Biochemist: The target is enamine/imine deaminase, with this sequence: MKPISTKNAPAAVGPYSQAVLVKDTLYVSGQIPFVPETMTLVSDSIKDQTRQSLNNILAIVEEAGMKKENIIKCGVFMQDLGMFKDMNEVYAEFFGNHKPARFAVEVRRLPLDVLVEIDAIVVK

The starting nanobody, numbered sequentially along its chain, is: EVQLVESGGGLVQPGGSLTLSCAASGFTSSILMTAWYRQAPGKKRELVAGIDTDGYPIYMDSVKGRFTISRDNAKNSVYLQMNSLRAEDTAVYYCATYKRTYRGGRRGPKLLWGQGTLVTVSS

The predicted pose of the binder on its target:
Amino acid sequence: MKPISTKNAPAAVGPYSQAVLVKDTLYVSGQIPFVPETMTLVSDSIKDQTRQSLNNILAIVEEAGMKKENIIKCGVFMQDLGMFKDMNEVYAEFFGNHKPARFAVEVRRLPLDVLVEIDAIVVK
Amino acid sequence: EVQLVESGGGLVQPGGSLTLSCAASGFTSSILMTAWYRQAPGKKRELVAGIDTDGYPIYMDSVKGRFTISRDNAKNSVYLQMNSLRAEDTAVYYCATYKRTYRGGRRGPKLLWGQGTLVTVSS
């Protein structure tokens, strides 16, 4: 397996990789909505947080030589499903006509009480 | 309400050491993580190191092996031991906390900043 790392996504600051590549499959770690340059939360807006997490995933996907259309599954972990409509609006805008498999769930707690964390499985 | 007080900044020669302190007061049970950021002249503020409530430390590569972050729960304090200081470590260092906030509005965590403490590494 091959670790993937890019400066265009938040640095891995613990015992994990931003992603690992096994053959044609990329497993992307859950992305909280940190701005890579500053390593701070983008904002307190669910829309901004969703967009940032997806952009962080895309930066990692592109570092692995893959495209947005290669994302086959996303996991969406939310602090509160009451924000689902706003999250989903940004998600739909991000993917356009591409429709990966997905789950969306409400969780008891996310790192640093962020509103959303998103992971991905990517196949070339 | 959480309040942060930083101390320990100063002038030091290259190769020297400083210990920065961040004392927290108020409702400190709401703190999820305490981190040190720094801002050099003309640069964006950047993460240096952080520590969660369980004492698990994180370090950016630029300081790994030279800086050590630690916490003293009895004093509600977080420390940054800075060793082998270099000119490029010159910056204002800020203590920051990510704090849990309860609200019906589902807002994200609140990042609280200290006032900053200047570290100058110069001969």

All structures and binding outcomes discussed here are computed, not measured.

Which direction does binding move with T101H?

Structural biologist: Nowhere; the prediction stays about flat. Neither threonine nor histidine at this CDR3 position keeps steady contact with the target. Elsewhere, binder Arg106 stops packing against target Asp80, at no evident cost. The starting sequence remains the working design.

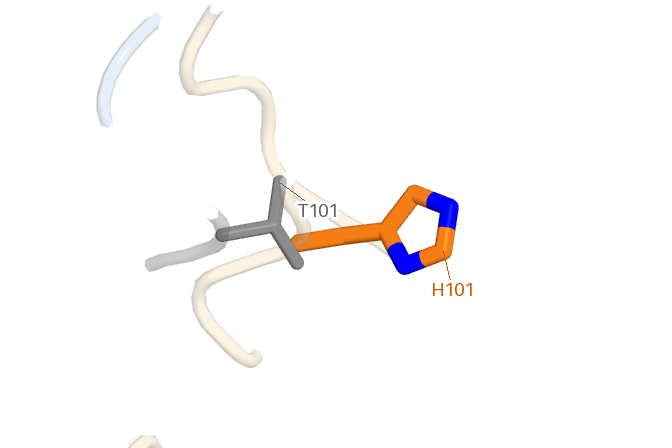
T101H, with the old side chain gray and the new one orange; target residues, blue in close-ups, are too distant to appear here. Dashes in these pictures mark polar contacts in a single prediction; the text follows the consensus of the predictions, so the two can differ.

Biochemist: Would you expect K110R to help this binder engage the target?

Structural biologist: Yes, it is predicted to help. This CDR3 position stays positively charged, and neither residue steadily touches the target, so the benefit may be indirect. Binder Tyr98 now packs against target Leu41, binder Arg106 reaches target Gly82, and binder Arg107 forms a salt bridge with target Asp44. K110R joins the working design.

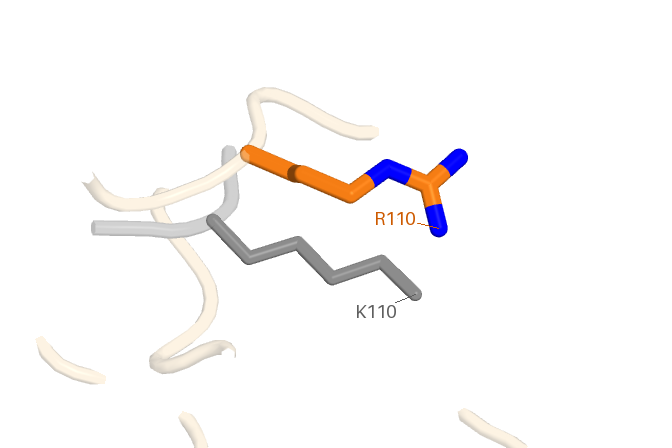
K110R, with no target residue near enough to draw.

Biochemist: Does R100G+R106N gain or lose affinity compared with the working design?

Structural biologist: It loses a great deal of predicted affinity. Both CDR3 arginines pair with target acids: Arg100 with Asp113, and Arg106 with Asp80, while also touching target Gly82 and Met83. Glycine and asparagine give up that charge and reach, and no reliable bound arrangement emerges. This trial cannot apportion the damage between them.

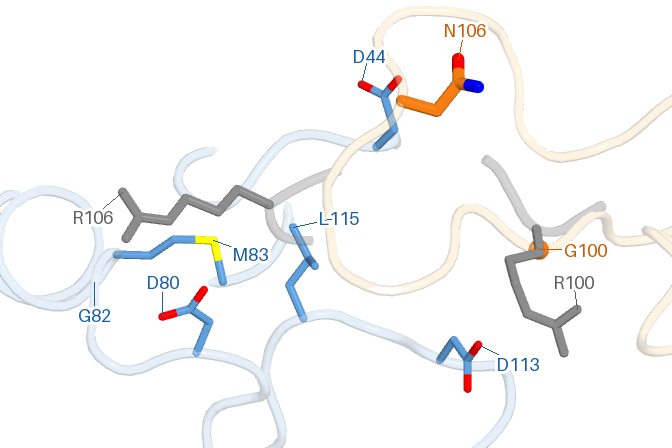
R100G+R106N overlaid on the earlier pose, with target Asp44, Asp80, Gly82, Met83, Asp113 and Leu115.

Biochemist: Is binding impaired by Y98D?

Structural biologist: Yes, severely, according to the prediction. Tyr98 in CDR3 lies against target Leu41 and Leu112 and hydrogen-bonds to the Leu41 backbone. The variant cannot be placed with confidence; a short, charged aspartate is probably a poor partner for those leucines.

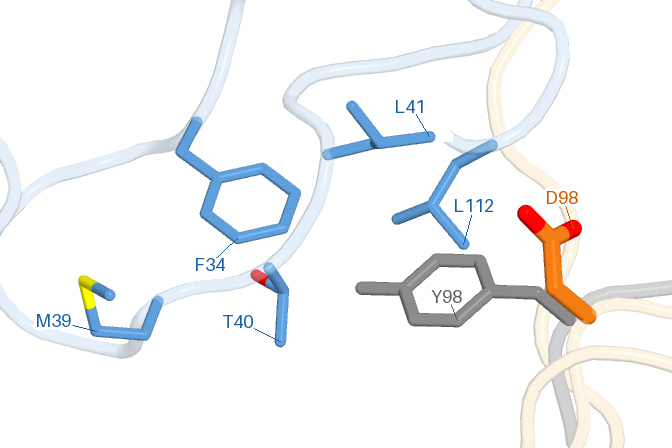
Y98D overlaid on the earlier pose, with target Phe34, Met39, Thr40, Leu41 and Leu112.

Biochemist: Tell me whether Y98T leaves binding better or worse.

Structural biologist: Far worse in the model, again without a dependable pose. Threonine is uncharged and keeps a hydroxyl, so aspartate's charge is unlikely to be the whole problem. Both replacements lack tyrosine's ring and length, which suggests that those matter.

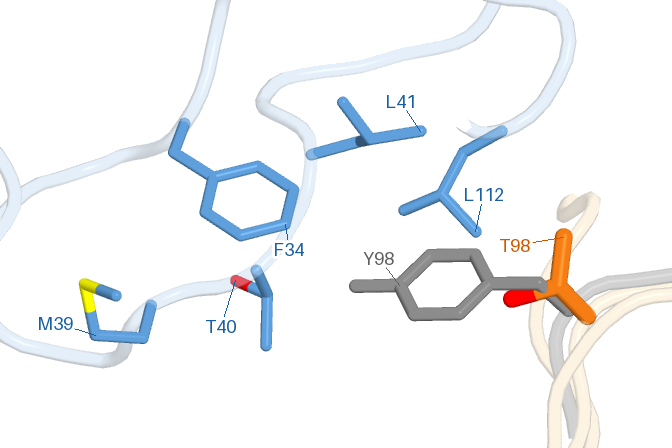
Y98T overlaid on the earlier pose, with target Phe34, Met39, Thr40, Leu41 and Leu112.

Biochemist: Which way does binding move with R106S?

Structural biologist: Downward, by prediction. The binder's arginine offers a salt bridge to target Asp80 and packing along Asp80, Gly82 and Met83. Serine only grazes target Asp44, Met83 and Leu115. A short, neutral side chain seems unable to do the same work, so Arg106 stays.

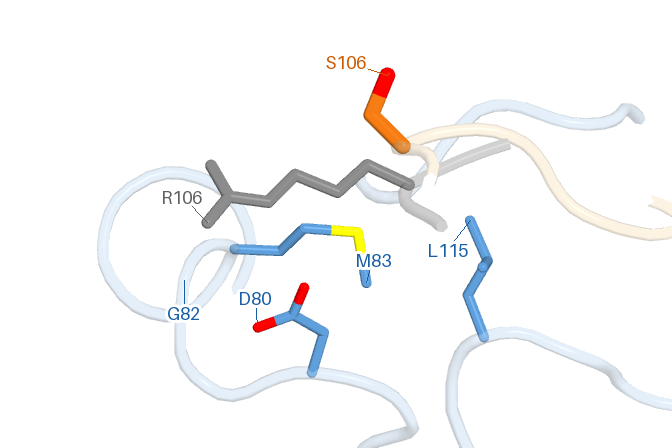
R106S beside target Asp80, Gly82, Met83 and Leu115.

Biochemist: Would you expect M33L to help engagement?

Structural biologist: No, it is expected to hinder it. Methionine and leucine at this CDR1 position both rest against target Leu112, so the contacts don't explain the loss. Branched leucine may simply fit less well.

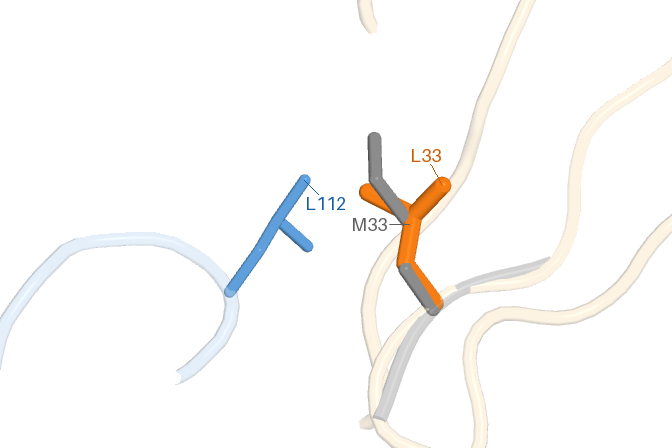
M33L beside target Leu112.

Biochemist: Explain whether Y98T+R107Y gains or loses affinity.

Structural biologist: Its computed affinity drops sharply, and its placement is uncertain. Along with the binder's Tyr98 ring, it removes the CDR3 charge that pairs Arg107 with target Asp44. Y98T is already very damaging alone, so we learn only that R107Y fails to rescue it.

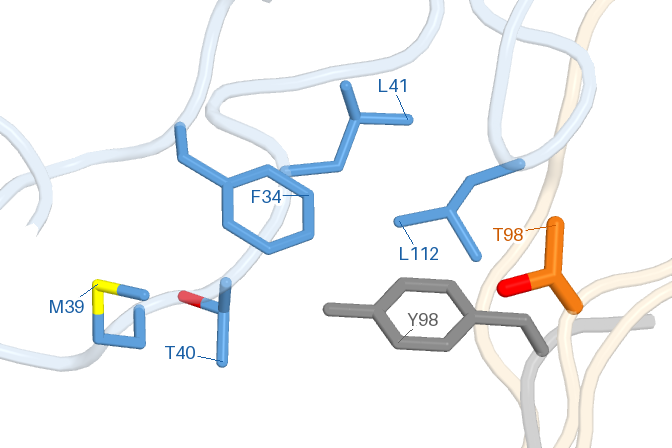
The Y98T replacement of this pair, with target Phe34, Met39, Thr40, Leu41 and Leu112.

Biochemist: Does I58V impair binding?

Structural biologist: Yes, modelled binding weakens. Ile58 in CDR2 leans on target Val13. Valine keeps that contact but is a carbon smaller, and may cover the hydrophobic surface less fully.

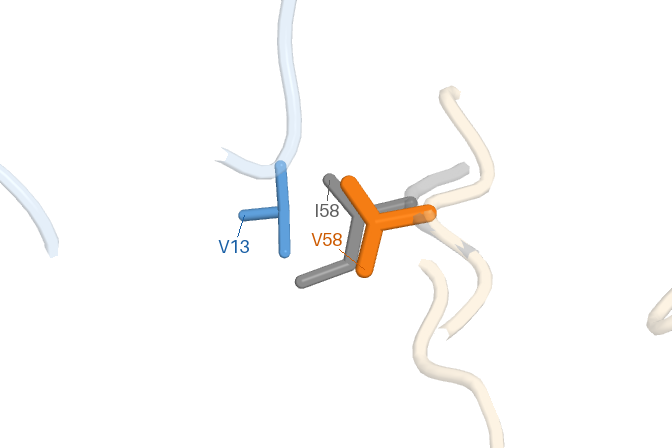
I58V beside target Val13.

Biochemist: Is binding better or worse with L32Y?

Structural biologist: Much worse, the prediction says. Leu32 in CDR1 sits against target Asp113, whereas the tyrosine variant finds no convincing pose. The larger, rigid ring may crowd this target loop, though that is only an inference.

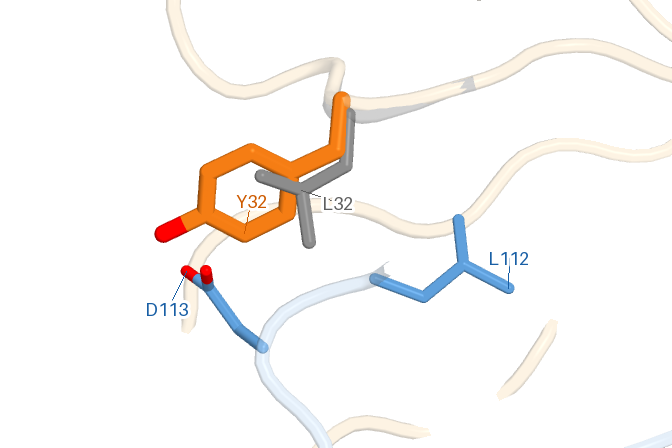
L32Y overlaid on the earlier pose, with target Leu112 and Asp113.

Biochemist: In which direction does I58V+L111S take binding?

Structural biologist: Steeply downward in the prediction, with no trustworthy complex. Binder Ile58 touches target Val13, and Leu111 in CDR3 touches target Thr40. The pair fares worse than I58V alone, suggesting that small, polar serine sacrifices useful packing, although L111S is not seen separately. The working design still carries only K110R.

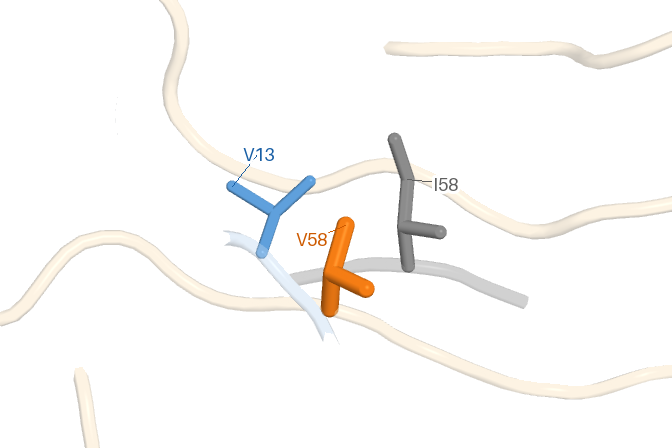
The I58V replacement of this pair, beside target Val13.

Biochemist: Would you expect L32M+M33W to help the binder engage?

Structural biologist: Yes, the model says it should. Binder position 32 shifts its contact from target Asp113 to Leu112. Where binder Met33 meets only target Leu112, tryptophan also spans Val13, Phe34 and Met39, and hydrogen-bonds to the Met39 backbone. A broad ring bearing an NH donor suits such a hydrophobic patch with accessible backbone.

Nearby, binder Asp52 and Tyr56 gain contact with target Val13, framework Tyr37 moves its hydrogen bond from the backbone of target Met39 to that of Thr38, and binder Tyr98 leaves target Leu112. Trp33 looks important, but this trial doesn't separate the replacements. Both enter the working design.

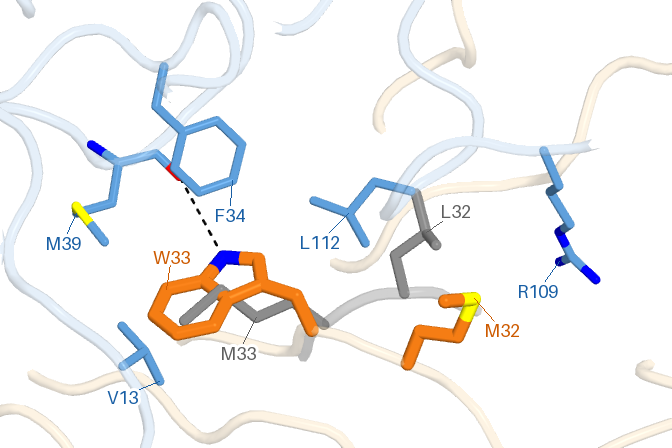
L32M+M33W, with the old binder overlaid on the new pose, among target Val13, Phe34, Met39, Arg109 and Leu112.

Biochemist: Does Y56H+P109L gain or lose affinity against that design?

Structural biologist: It is predicted to lose heavily, and no pose is well supported. Tyr56 in CDR2 covers target Val13, Gly14 and Pro15, while Pro109 in CDR3 meets target Leu41 and Asp113. Histidine offers a smaller, more polar ring, and leucine releases proline's backbone constraint. Either or both could be responsible.

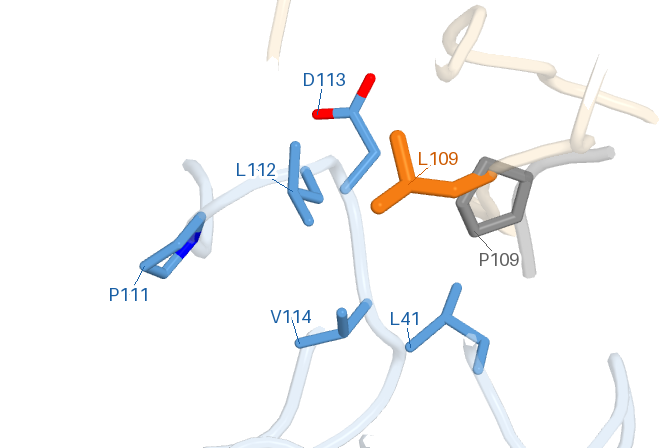
P109L overlaid on the earlier pose, with target Leu41, Pro111, Leu112, Asp113 and Val114.

Biochemist: Is binding impaired by R100W?

Structural biologist: Yes, predicted binding is weaker. Binder Arg100 forms a salt bridge with target Asp113, despite lying near the target's positive Arg109. Tryptophan packs against target Leu112 and Asp113 but cannot pair charges. Binder Arg107 switches its salt bridge from target Asp44 to Asp113, itself approaching Arg109. Binder Tyr98 regains target Leu112 as Trp33 loses it, and binder Arg106 leaves target Gly82. This reshuffling apparently fails to compensate, so Arg100 stays.

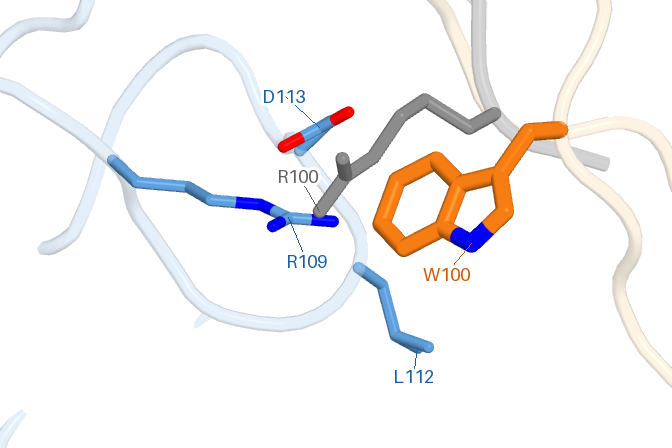
R100W beside target Arg109, Leu112 and Asp113.

Biochemist: Tell me whether Y56L+R107K binds better or worse than the working design.

Structural biologist: Far worse, as computed. Binder Lys107 preserves the salt bridge to target Asp44, and binder Tyr98 adds contact with target Thr40. But binder Leu56 touches only Gly14 of the target's Val13, Gly14 and Pro15 stretch. Losing the flat ring there is the likelier cause, though neither replacement is isolated.

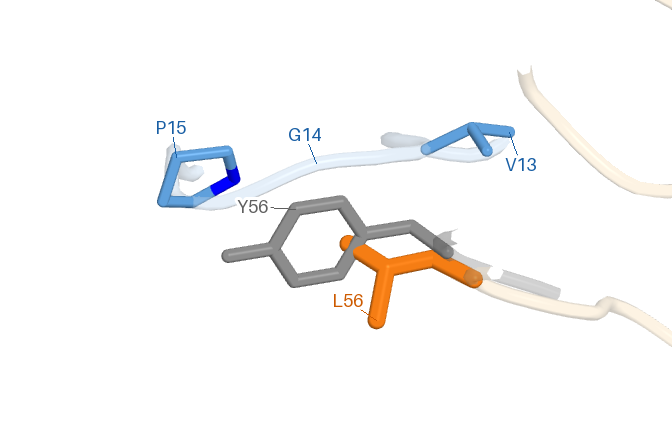
Y56L beside target Val13, Gly14 and Pro15.

Biochemist: Which direction does binding move with K99Y?

Structural biologist: Upward, in the prediction. Neither residue at this CDR3 position holds a steady target contact, so tyrosine may act by reshaping the loop. Binder Tyr98, Arg107 and Pro109 gain packing against target Thr40, Asp113 and Leu112, respectively, while binder Arg106 loses its packing on target Asp80, Gly82 and Met83. K99Y is carried forward.

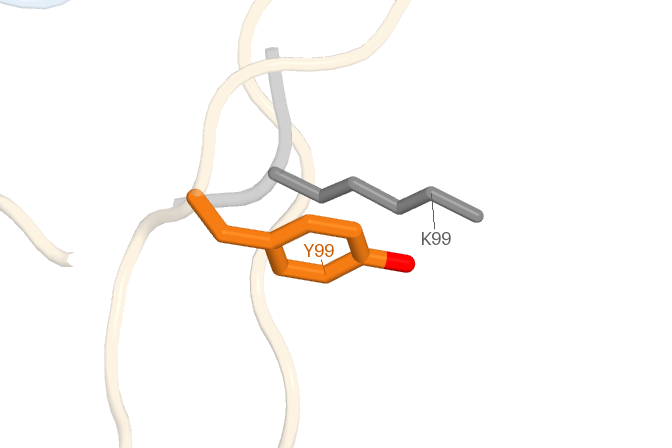
K99Y, with no target residue near enough to draw.

Biochemist: Would you expect W33F to help engagement?

Structural biologist: No, it is predicted to hinder it greatly. Phenylalanine keeps target Val13 but loses Phe34, Met39, Leu112 and the backbone hydrogen bond. Binder Ile58 picks up target Val13, while binder Arg107 and Pro109 stop packing against target Asp113. Aromatic character alone seems insufficient without tryptophan's breadth and NH group, so Trp33 stays.

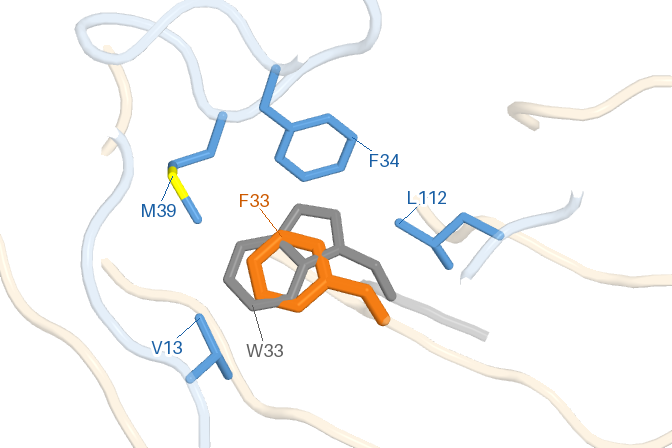
W33F among target Val13, Phe34, Met39 and Leu112.

Biochemist: Which design comes out best overall?

Structural biologist: The one carrying L32M+M33W+K99Y+K110R, which has a confidently modelled interface and is predicted to bind far better than the start. Its sequence is: EVQLVESGGGLVQPGGSLTLSCAASGFTSSIMWTAWYRQAPGKKRELVAGIDTDGYPIYMDSVKGRFTISRDNAKNSVYLQMNSLRAEDTAVYYCATYYRTYRGGRRGPRLLWGQGTLVTVSS

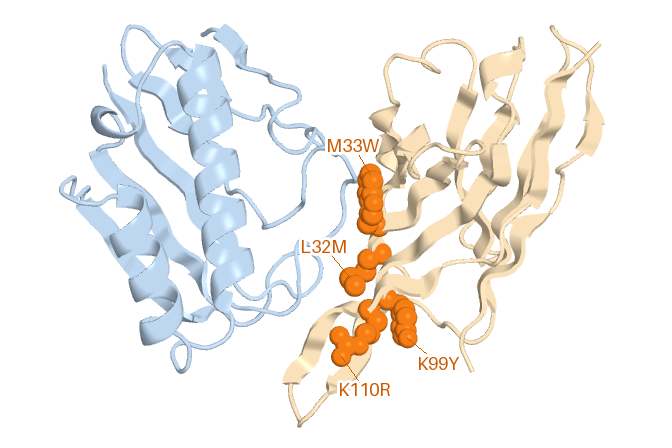
The whole final complex, with the target pale blue, the binder pale orange and the side chains that differ from the start as orange spheres.

Biochemist: What does this target want from a binder?

Structural biologist: The predictions favor broad aromatic side chains against its loops. Binder Trp33 spans target Val13, Phe34, Met39 and Leu112, and binder Tyr98 covers target Phe34, Thr40 and Leu41, each adding a hydrogen bond to target backbone. Binder Tyr56 lies over target Val13 and Gly14.

Around these, they favor nonpolar packing: binder Met32 on target Leu112, Ile58 on target Ala11 and Met39, Pro109 on target Leu41, Leu112 and Asp113, and Leu111 on target Thr40. The evidence for the binder's Met32, Tyr56, Pro109 and Leu111 comes from paired replacements, so it is less certain. A positive Arg100 is preferred opposite target Asp113, and binder Tyr99 and Arg110 help without steady contacts of their own.

The predictions argue against shrinking the binder's aromatics, putting leucine at 33 or tyrosine at 32, trimming Ile58, or removing the charge at 100. Shortening binder Arg106 is also costly where it pairs with target Asp80, though that contact is absent from the final model.